A tryptophan, its broad ring carried on a helix, is the landmark of this site on a periplasmic heavy metal sensor from an Armatimonadota bacterium. Around it lie leucines, methionines and arginines, and the site extends to a stretch rich in glutamate. The binder is a helical miniprotein of 65 residues. Every structure and binding effect described here is computed, not measured.

Target sequence: MEDTTMRHGMGGVMHRETKMGLAMTGLGLRGMGLGLRAMFRLLPLRIIMHAEELGLSDEQVNRFRDRYSDAWKEMIQLNSHIKVNMIDLKNAVMREDMDMKTAEDKAREIGRLKGEKSVAMIHAMHDMREILTQEQFNRVRDMVTNWFKSTFEMPGMEMEEEEEEEYEDMPEGSV

Starting binder: DELDKAIKKLEKLIGKISNEKHKKFLKEQLRLVKFVKKNPFDKDIVKGLIRFVRRIYRYFLRREQ

Folding the sequences together gives this model.
């Protein structure tokens, strides 16, 4: 059956699609001034915004929105764990007799959790990519190029941001 | 609200910027923020977008100083 071509191509397509997903999140689109965090914050919103143009069904949009929302819930959990470890690290360092064992352990755990955040974003972008057909993905790739091609005219506009900016913006902006 | 403030910031920049590529970039971001305002998303997603707009605004303020 000609549909067995899909099985053979699926194996190759999944491997190639996974590489394209990573290229979108890191290597392939980084030259346009977008880091992993900026891509995670912006690209899914733009895909949903252009769902009709991309030919997404209502089910595809719902699955996309659900997966994106679940990924943000995971980010919230990881950020909370990082915050707790940051507090423990600060307290261990601030003791008159510094608790070196605790400080080292908390610093390492913070690093591990930040790595988990990156992995979670990559998995989420991969899973959202899997909702799209190859044709739909090709359209996204073309649109992303148009959306962000002009960012190279903005030197110093790095899209991957330090977490300090995330915390510095919180207090008055919520009112 | 915060989305309304973001829209005003982007519109202000668009009105002042003469570089056509920068204007195109800003108009695309304005369209995104307006879409998110009309189509509700989880508040943490919206906060992420607001932070992005603030970074854009600071970028252009630095260039005007």
């Amino acid at each position: 059956m000609e549909d067995t071509t899909m099985r053979h191509g699926m194996g190759g397509v999944m491997h190639r699609e996974t590489k394209m997903g990573l290229a979108m999140t890191g290597l392939g689109l980084r030259g346009m001034g977008l880091g992993l965090r900026a891509m995670f914050r912006l690209l899914p919103l733009r895909i949903i915004m252009h769902a009709e143009e991309l030919g997404l069904s209502d089910e595809q949009v719902n699955r996309f929105r659900d997966r994106y929302s679940d990924a943000w819930k995971e980010m919230i959990q990881l950020n909370s764990h990082i915050k707790v470890n940051m507090i423990d690290l600060k307290n261990a360092v601030m003791r008159e007799d510094m608790d070196m064992k605790t400080a080292e352990d908390k610093a390492r755990e913070i690093g591990r959790l930040k790595g988990e955040k990156s992995v979670a974003m990559i998995h989420a972008m991969h899973d959202m990519r899997e909702i799209l057909t190859q044709e739909q993905f090709n359209r996204v790739r073309d649109m992303v190029t148009n959306w962000f091609k002009s960012t190279f005219e903005m030197p110093g506009m790095e899209m991957e941001e330090e977490e300090e900016e995330e915390y510095e913006d919180m207090p008055e902006g919520s009112v | 609200d915060e989305l309304d403030k973001a829209i005003k910031k982007l519109e202000k920049l668009i009105g002042k910027i003469s570089n056509e590529k920068h204007k195109k970039f800003l108009k695309e971001q304005l369209r995104l923020v307006k879409f998110v305002k009309k189509n509700p998303f989880d508040k943490d997603i919206v906060k992420g977008l607001i932070r992005f707009v603030r970074r854009i605004y600071r970028y252009f303020l630095r260039r005007e100083q």

Target residues are marked as such, and all others belong to the binder. At the start, L32, F35 and V36 on helix 2 cover a hydrophobic patch formed by target L45, I48 and M49. F41 joins them from a loop, and I45 on helix 3 meets the tryptophan, target W72. F25 and Y59 lie against target M154. Each mutant is built on and compared with the baseline, the best design so far.

Does the Q29T, F52Y, R55K mutant bind the target more tightly than the baseline?

Result: No, predicted binding is essentially unchanged, and the starting design remains the baseline. T29 loses the hydrogen bond to target R46, while Y52 keeps target L42 but leaves M159. K55 gives up salt bridges to target E161 and E165 and rests against target M157 and E160. Either these exchanges matter little or they offset one another.

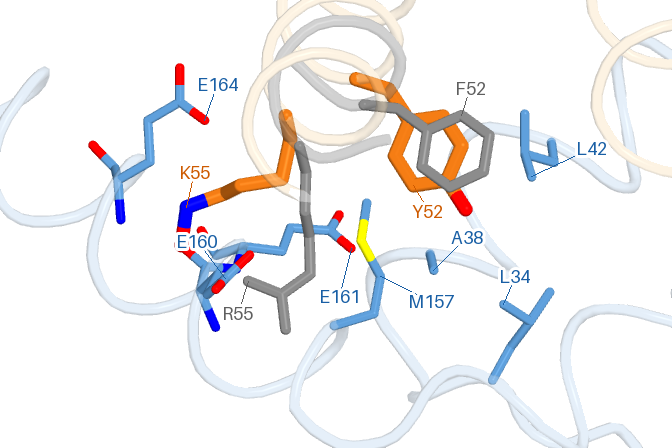
R55K and F52Y near target L42, M157, E160 and E161, with old side chains gray, new ones orange and target residues blue. Each close-up shows one of several predicted models, with close polar atoms joined by dashes; a bond that most other predictions lack is treated as absent in the text.

In what direction, if any, would E2T, L32E, F35I and Y59V move binding?

Result: Sharply downward in the prediction, which finds no reliable placement for the binder. L32 and F35 had covered the hydrophobic patch, and Y59 lay along target M154 to M157, hydrogen-bonding to the backbone of target P155. A charge facing the patch and the loss of aromatic rings are plausible causes. E2 had no lasting contact to lose.

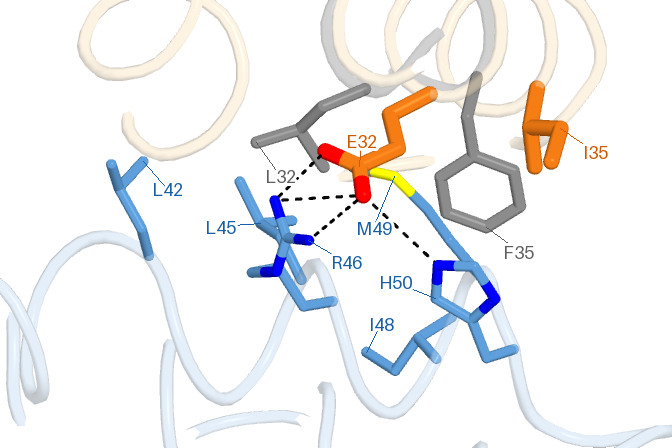
L32E and F35I beside target L45, R46, I48 and M49.

What do E2M and F52Y do to target engagement?

Result: Engagement is predicted to strengthen, and this mutant becomes the baseline. M2 only grazes target M170. Y52 stays against target L42 and loses target M159, as it did in the first mutant. These contacts do not explain the gain, and neither mutation is tested alone.

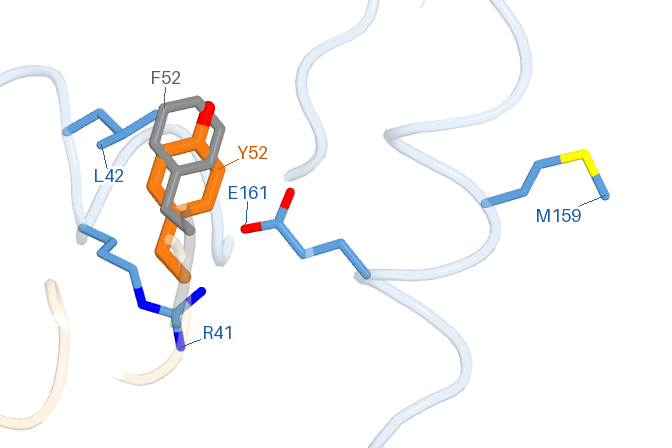
F52Y with target R41, L42, M159 and E161.

Would we regret ordering K24Q, F25L, I45V and R63K, as far as binding goes?

Result: Probably, since predicted binding is much worse. L25 no longer reaches target M157, and V45 keeps target W72 but loses L45 and Y68. Q24 removes a like charge near target K149, and position 63 makes no lasting contact either way. The smaller hydrophobic side chains probably leave the interface underfilled.

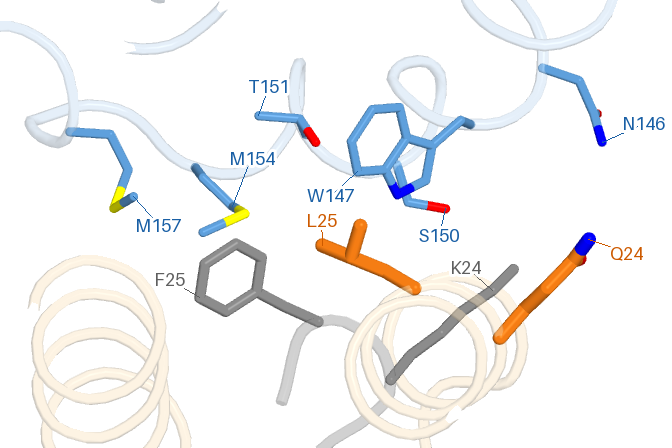
F25L and K24Q near target S150, T151, M154 and M157.

Do K5E and Q29N give tighter binding than the baseline?

Result: No, the mutant is expected to bind about as tightly, and it is not kept. K5 only brushed target V175, and E5 has no lasting contact. N29 skims target R46, as Q29 does in this baseline. Contacts this marginal seem to tolerate change.

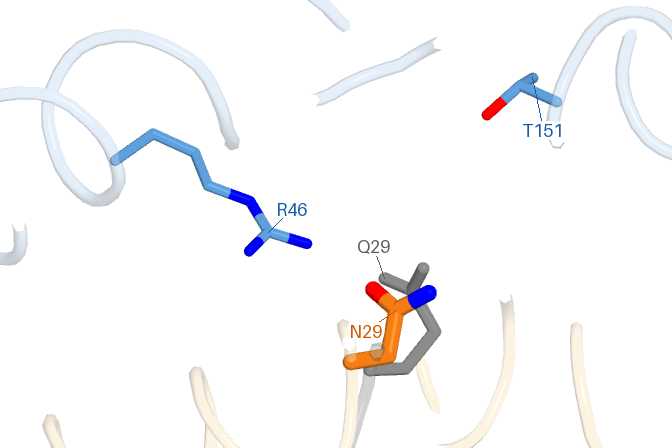
Q29N beside target R46 and T151.

Is predicted binding tighter with R31A, G48S and E64L?

Result: Yes, it is tighter, and these mutations enter the baseline. A31 gives up most of the contact with target M49 but removes a positive charge near target R46. S48 keeps the backbone hydrogen bond to target R41, adds another through its hydroxyl and touches target W72. Position 64 stays clear of the target. Less repulsion and a small polar contact could both help.

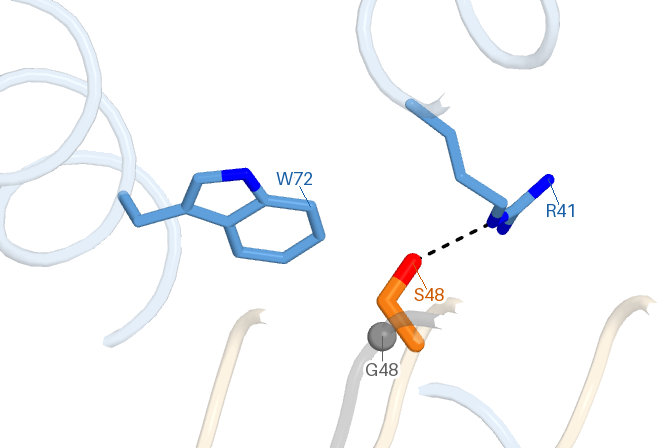
G48S with target R41 and W72.

Which way, if any, do F25N, E28H and R58N move binding?

Result: Downward, according to the prediction. N25 hydrogen-bonds to the backbone of target S150 but abandons target T151 and M154. H28 keeps the backbone bond to target R46, while N58 loses a salt bridge to target E161. The new polar contact appears not to repay the lost ring and charge pair.

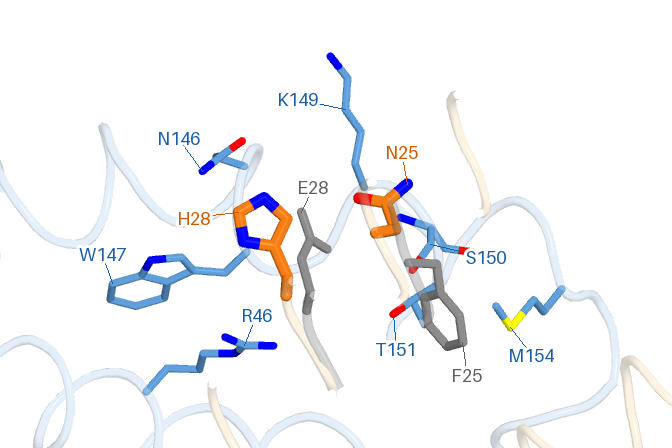
F25N and E28H near target R46, S150, T151 and M154.

What is the consequence of R54I and F60L for engagement?

Result: Much weaker engagement is predicted. R54 had rested against target M170 and V175, whereas I54 holds no lasting contact. L60 hardly reaches target M154, which F60 had covered. Elsewhere, K21 loses its salt bridge to target E153. Shorter side chains may loosen this end of the interface, though the blame cannot be divided.

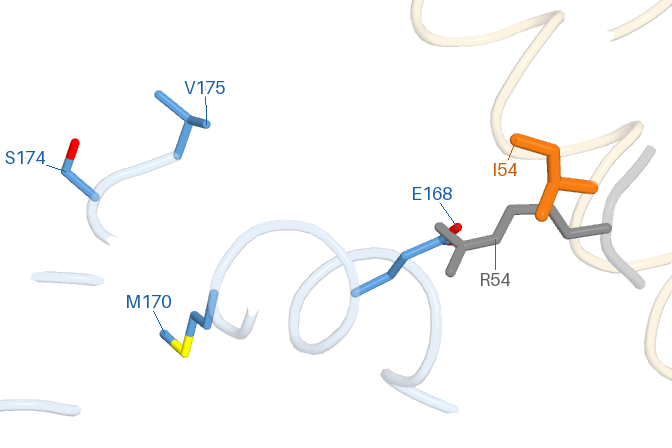
R54I near target E168, M170 and V175.

Would F41E and I45V be an order to regret?

Result: Probably, as modelled binding gets worse. E41 forms a salt bridge with target R65 and still meets target L45, but loses I48. V45 again keeps only target W72, and the binder shifts on the target. A salt bridge seems a poor exchange for hydrophobic coverage here.

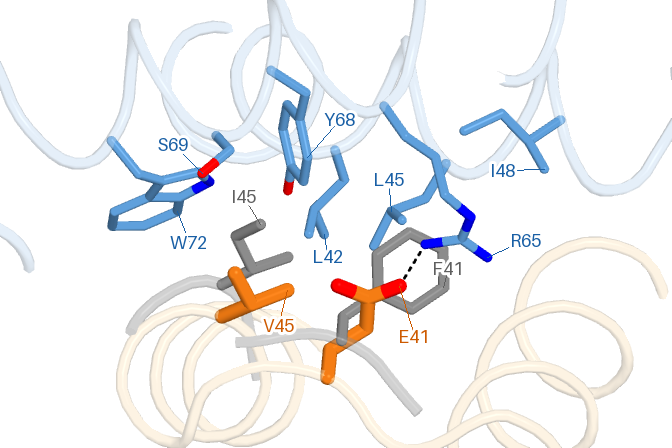
I45V and F41E among target L45, I48, R65, Y68 and W72.

Does the S48I, Y57L mutant hold the target more tightly than the baseline?

Result: No, it is predicted to bind far less tightly. I48 touches target L42 and W72 but forfeits the hydrogen bonds to target R41. The binder shifts, and Y52 also leaves target R41. Isoleucine may fit badly where serine sat. Position 57 has no lasting target contact, although it could affect the binder's own fold.

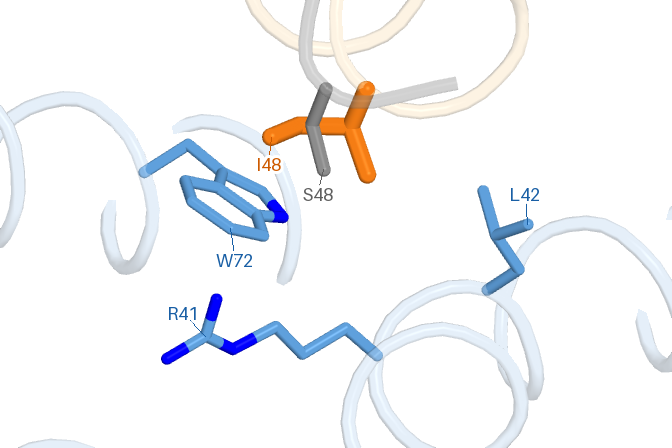
S48I with target R41, L42 and W72.

Do F25L and A31L make binding tighter?

Result: No, predicted binding is weaker. L25 keeps target T151 and M154 but loses S150, and L31 gets no more purchase on target M49 than alanine did. V36 also comes away from target L45. As with the earlier replacements of F25, the smaller side chain covers less, which may account for the decline.

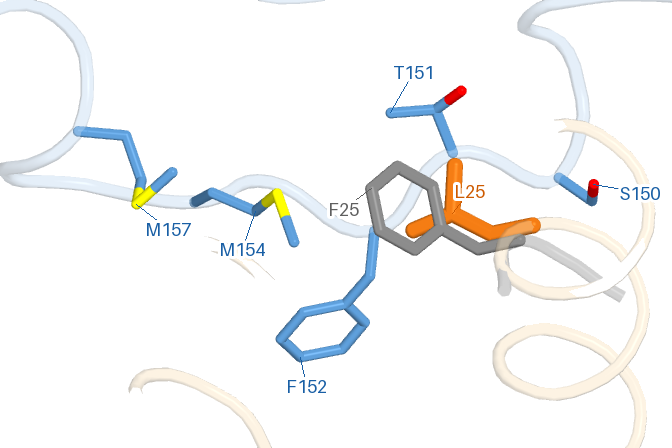
F25L beside target S150, T151, M154 and M157.

In what direction, if any, would F35L, F41R and L49R take binding?

Result: Steeply downward in the model, with no dependable bound arrangement. F35 and F41 had together covered target L45, I48 and M49, and L49 sat at the edge of target L42. Removing both rings while bringing positive charges to a hydrophobic surface flanked by arginines probably disrupts the fit.

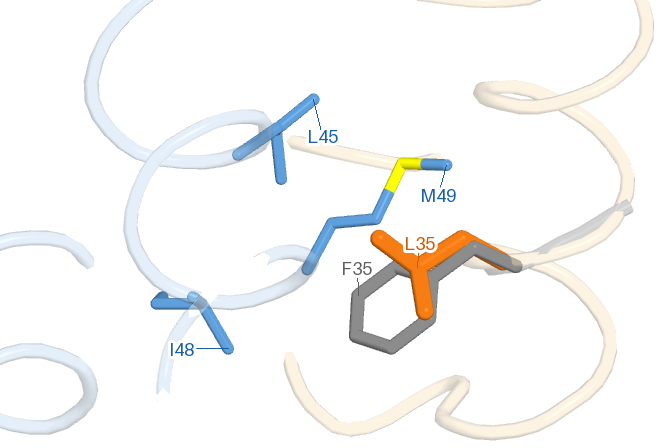
F35L, with the mutant laid onto the earlier design's pose, near target L45, I48 and M49.

What should we expect of H22Q, E28S, D44P and R55M?

Result: Stronger engagement is predicted, and the baseline takes on all these mutations. Q22 keeps target M154, S28 adds a side-chain hydrogen bond to target R46, and P44 touches target W72 as well as I76. M55 removes a like charge near target R41 and lies along target M157, E160, E161 and E164. Nearby, R54 and R58 gain salt bridges to target E164 and E160, respectively. Better packing and charge pairing may both contribute, but no mutation is isolated.

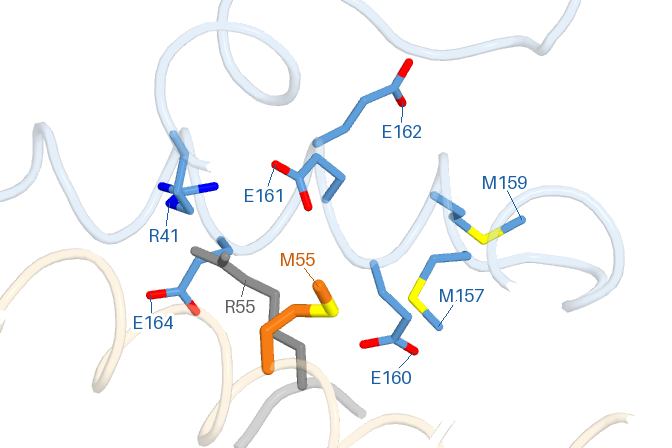
R55M among target R41, M157, E160, E161 and E164.

Would we regret ordering A31R, D42P, R54K and R62H?

Result: Probably, because computed binding declines. P42 loses the hydrogen bond to target S69, K54 trades a salt bridge with target E164 for contact with target V175, and H62 loses salt bridges to target E160 and E163. R31, like alanine, only skims target M49. A weaker hold on the glutamates is a likely contributor.

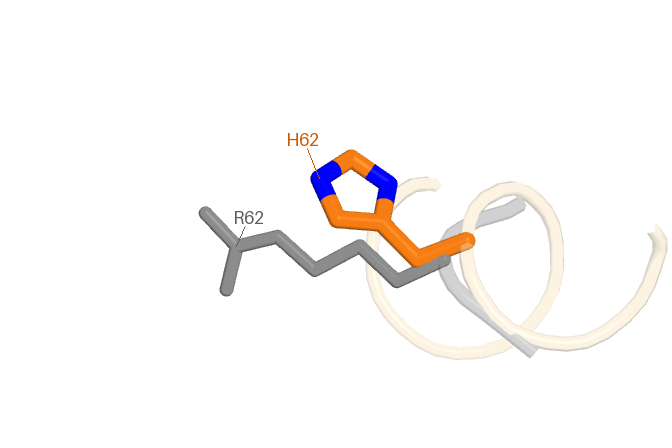
R62H, with the old binder laid onto the new pose and no target residue close enough to draw.

Does the K21Q, P40Y, R62A mutant bind more tightly than the baseline?

Result: No, less tightly in the prediction. Q21 leaves target E153 and only brushes S150. Y40 preserves the backbone hydrogen bond to target R65. A62 cannot pair with target E160 and E163, and R58 loses its bridge to target E160 too. Again, the decline may reflect lost positive charge opposite an acidic surface.

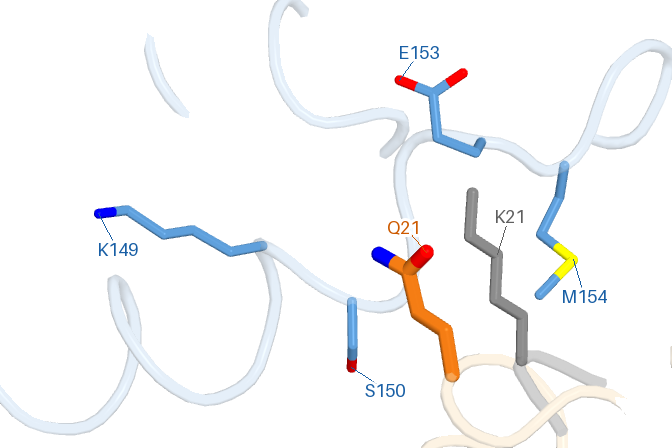
K21Q near target K149, S150, E153 and M154.

Is binding expected to tighten with A31L, F35H, R51N and R63A?

Result: No, it is expected to weaken. The more polar H35 keeps target M49 but loses I48. N51 gives up the salt bridge to target E164 and contact with target E168, and R58 also loses its bridges. Positions 31 and 63 have marginal contacts at most. Both hydrophobic coverage and charge pairing suffer, and either could be responsible.

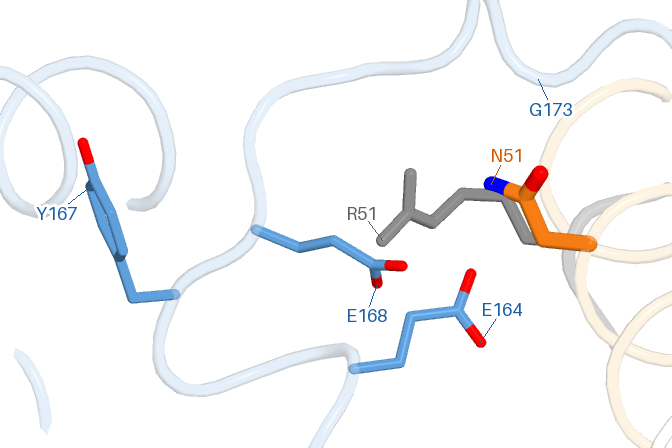
R51N near target E164, Y167 and E168.

Which way, if any, do K21V, K24Q, S48Y and Y52L move binding?

Result: Downward, as modelled. Y48 lies against target R41, L42 and W72 but lacks serine's hydrogen bond to target R41. L52 leaves that arginine and sits by target A38 and L42. V21 touches target S150 and E153, while Q24 loses a faint contact. As with isoleucine at 48, added bulk seems not to replace a well-placed hydroxyl, though the other mutations cloud the comparison.

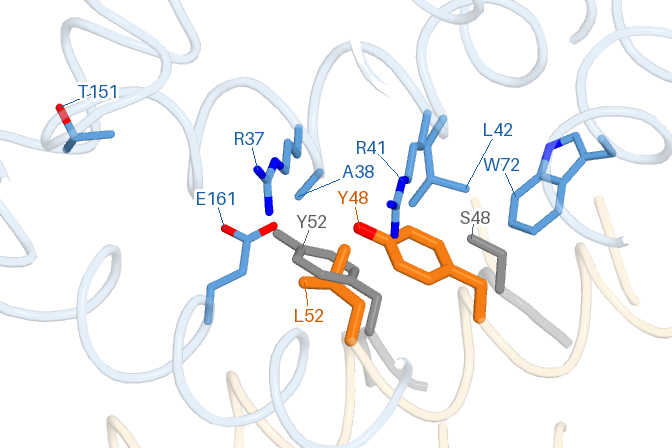
S48Y and Y52L among target A38, R41, L42 and W72.

How do L49I, Y52M and Y59I affect engagement?

Result: Weaker engagement is predicted. I49 settles against target L45, and M52 keeps target R41 and L42 while adding M159. I59, however, retains only target M157, losing target M154, P155, G156 and E160 along with the hydrogen bond to the backbone. That loss is the likeliest cause.

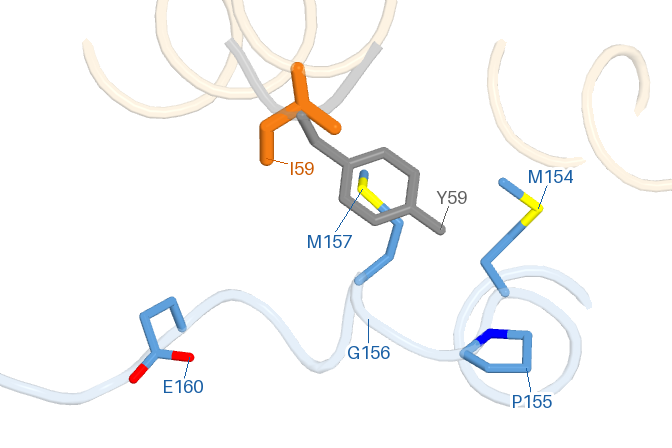
Y59I beside target M154, P155, G156, M157 and E160.

The best design overall carries E2M, H22Q, E28S, R31A, D44P, G48S, F52Y, R55M and E64L. It is predicted to bind far better than the starting design, with a confidently modelled interface.

Final binder: DMLDKAIKKLEKLIGKISNEKQKKFLKSQLALVKFVKKNPFDKPIVKSLIRYVRMIYRYFLRRLQ

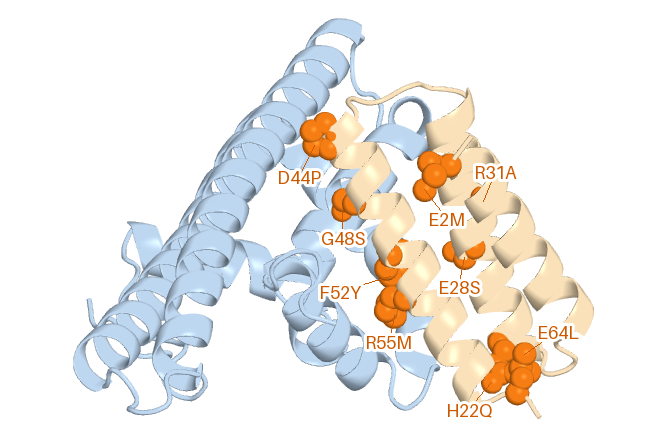
The final complex, with the target pale blue, the binder pale orange and side chains that differ from the start as orange spheres.

Because the mutations come in groups, the advice for any single position is an inference. The predictions favor full hydrophobic coverage of target L45, I48 and M49 by L32, F35, V36 and F41. Near target W72 they favor proline at 44, isoleucine over valine at 45, and a small serine at 48 that hydrogen-bonds to target R41, with Y52 alongside. Around target M154 they favor the aromatic rings of F25 and Y59, the latter also bonding to the target's backbone.

Charges do best when matched to their surroundings. The predictions favor arginines at 51, 54, 58 and 62 facing the glutamates from target E160 to E168, uncharged A31 and M55 near target R46 and R41, and S28 bonding to target R46. They argue against putting charges on the hydrophobic patch, shrinking the aromatic side chains, enlarging position 48 or stripping away the arginines that face the acidic stretch.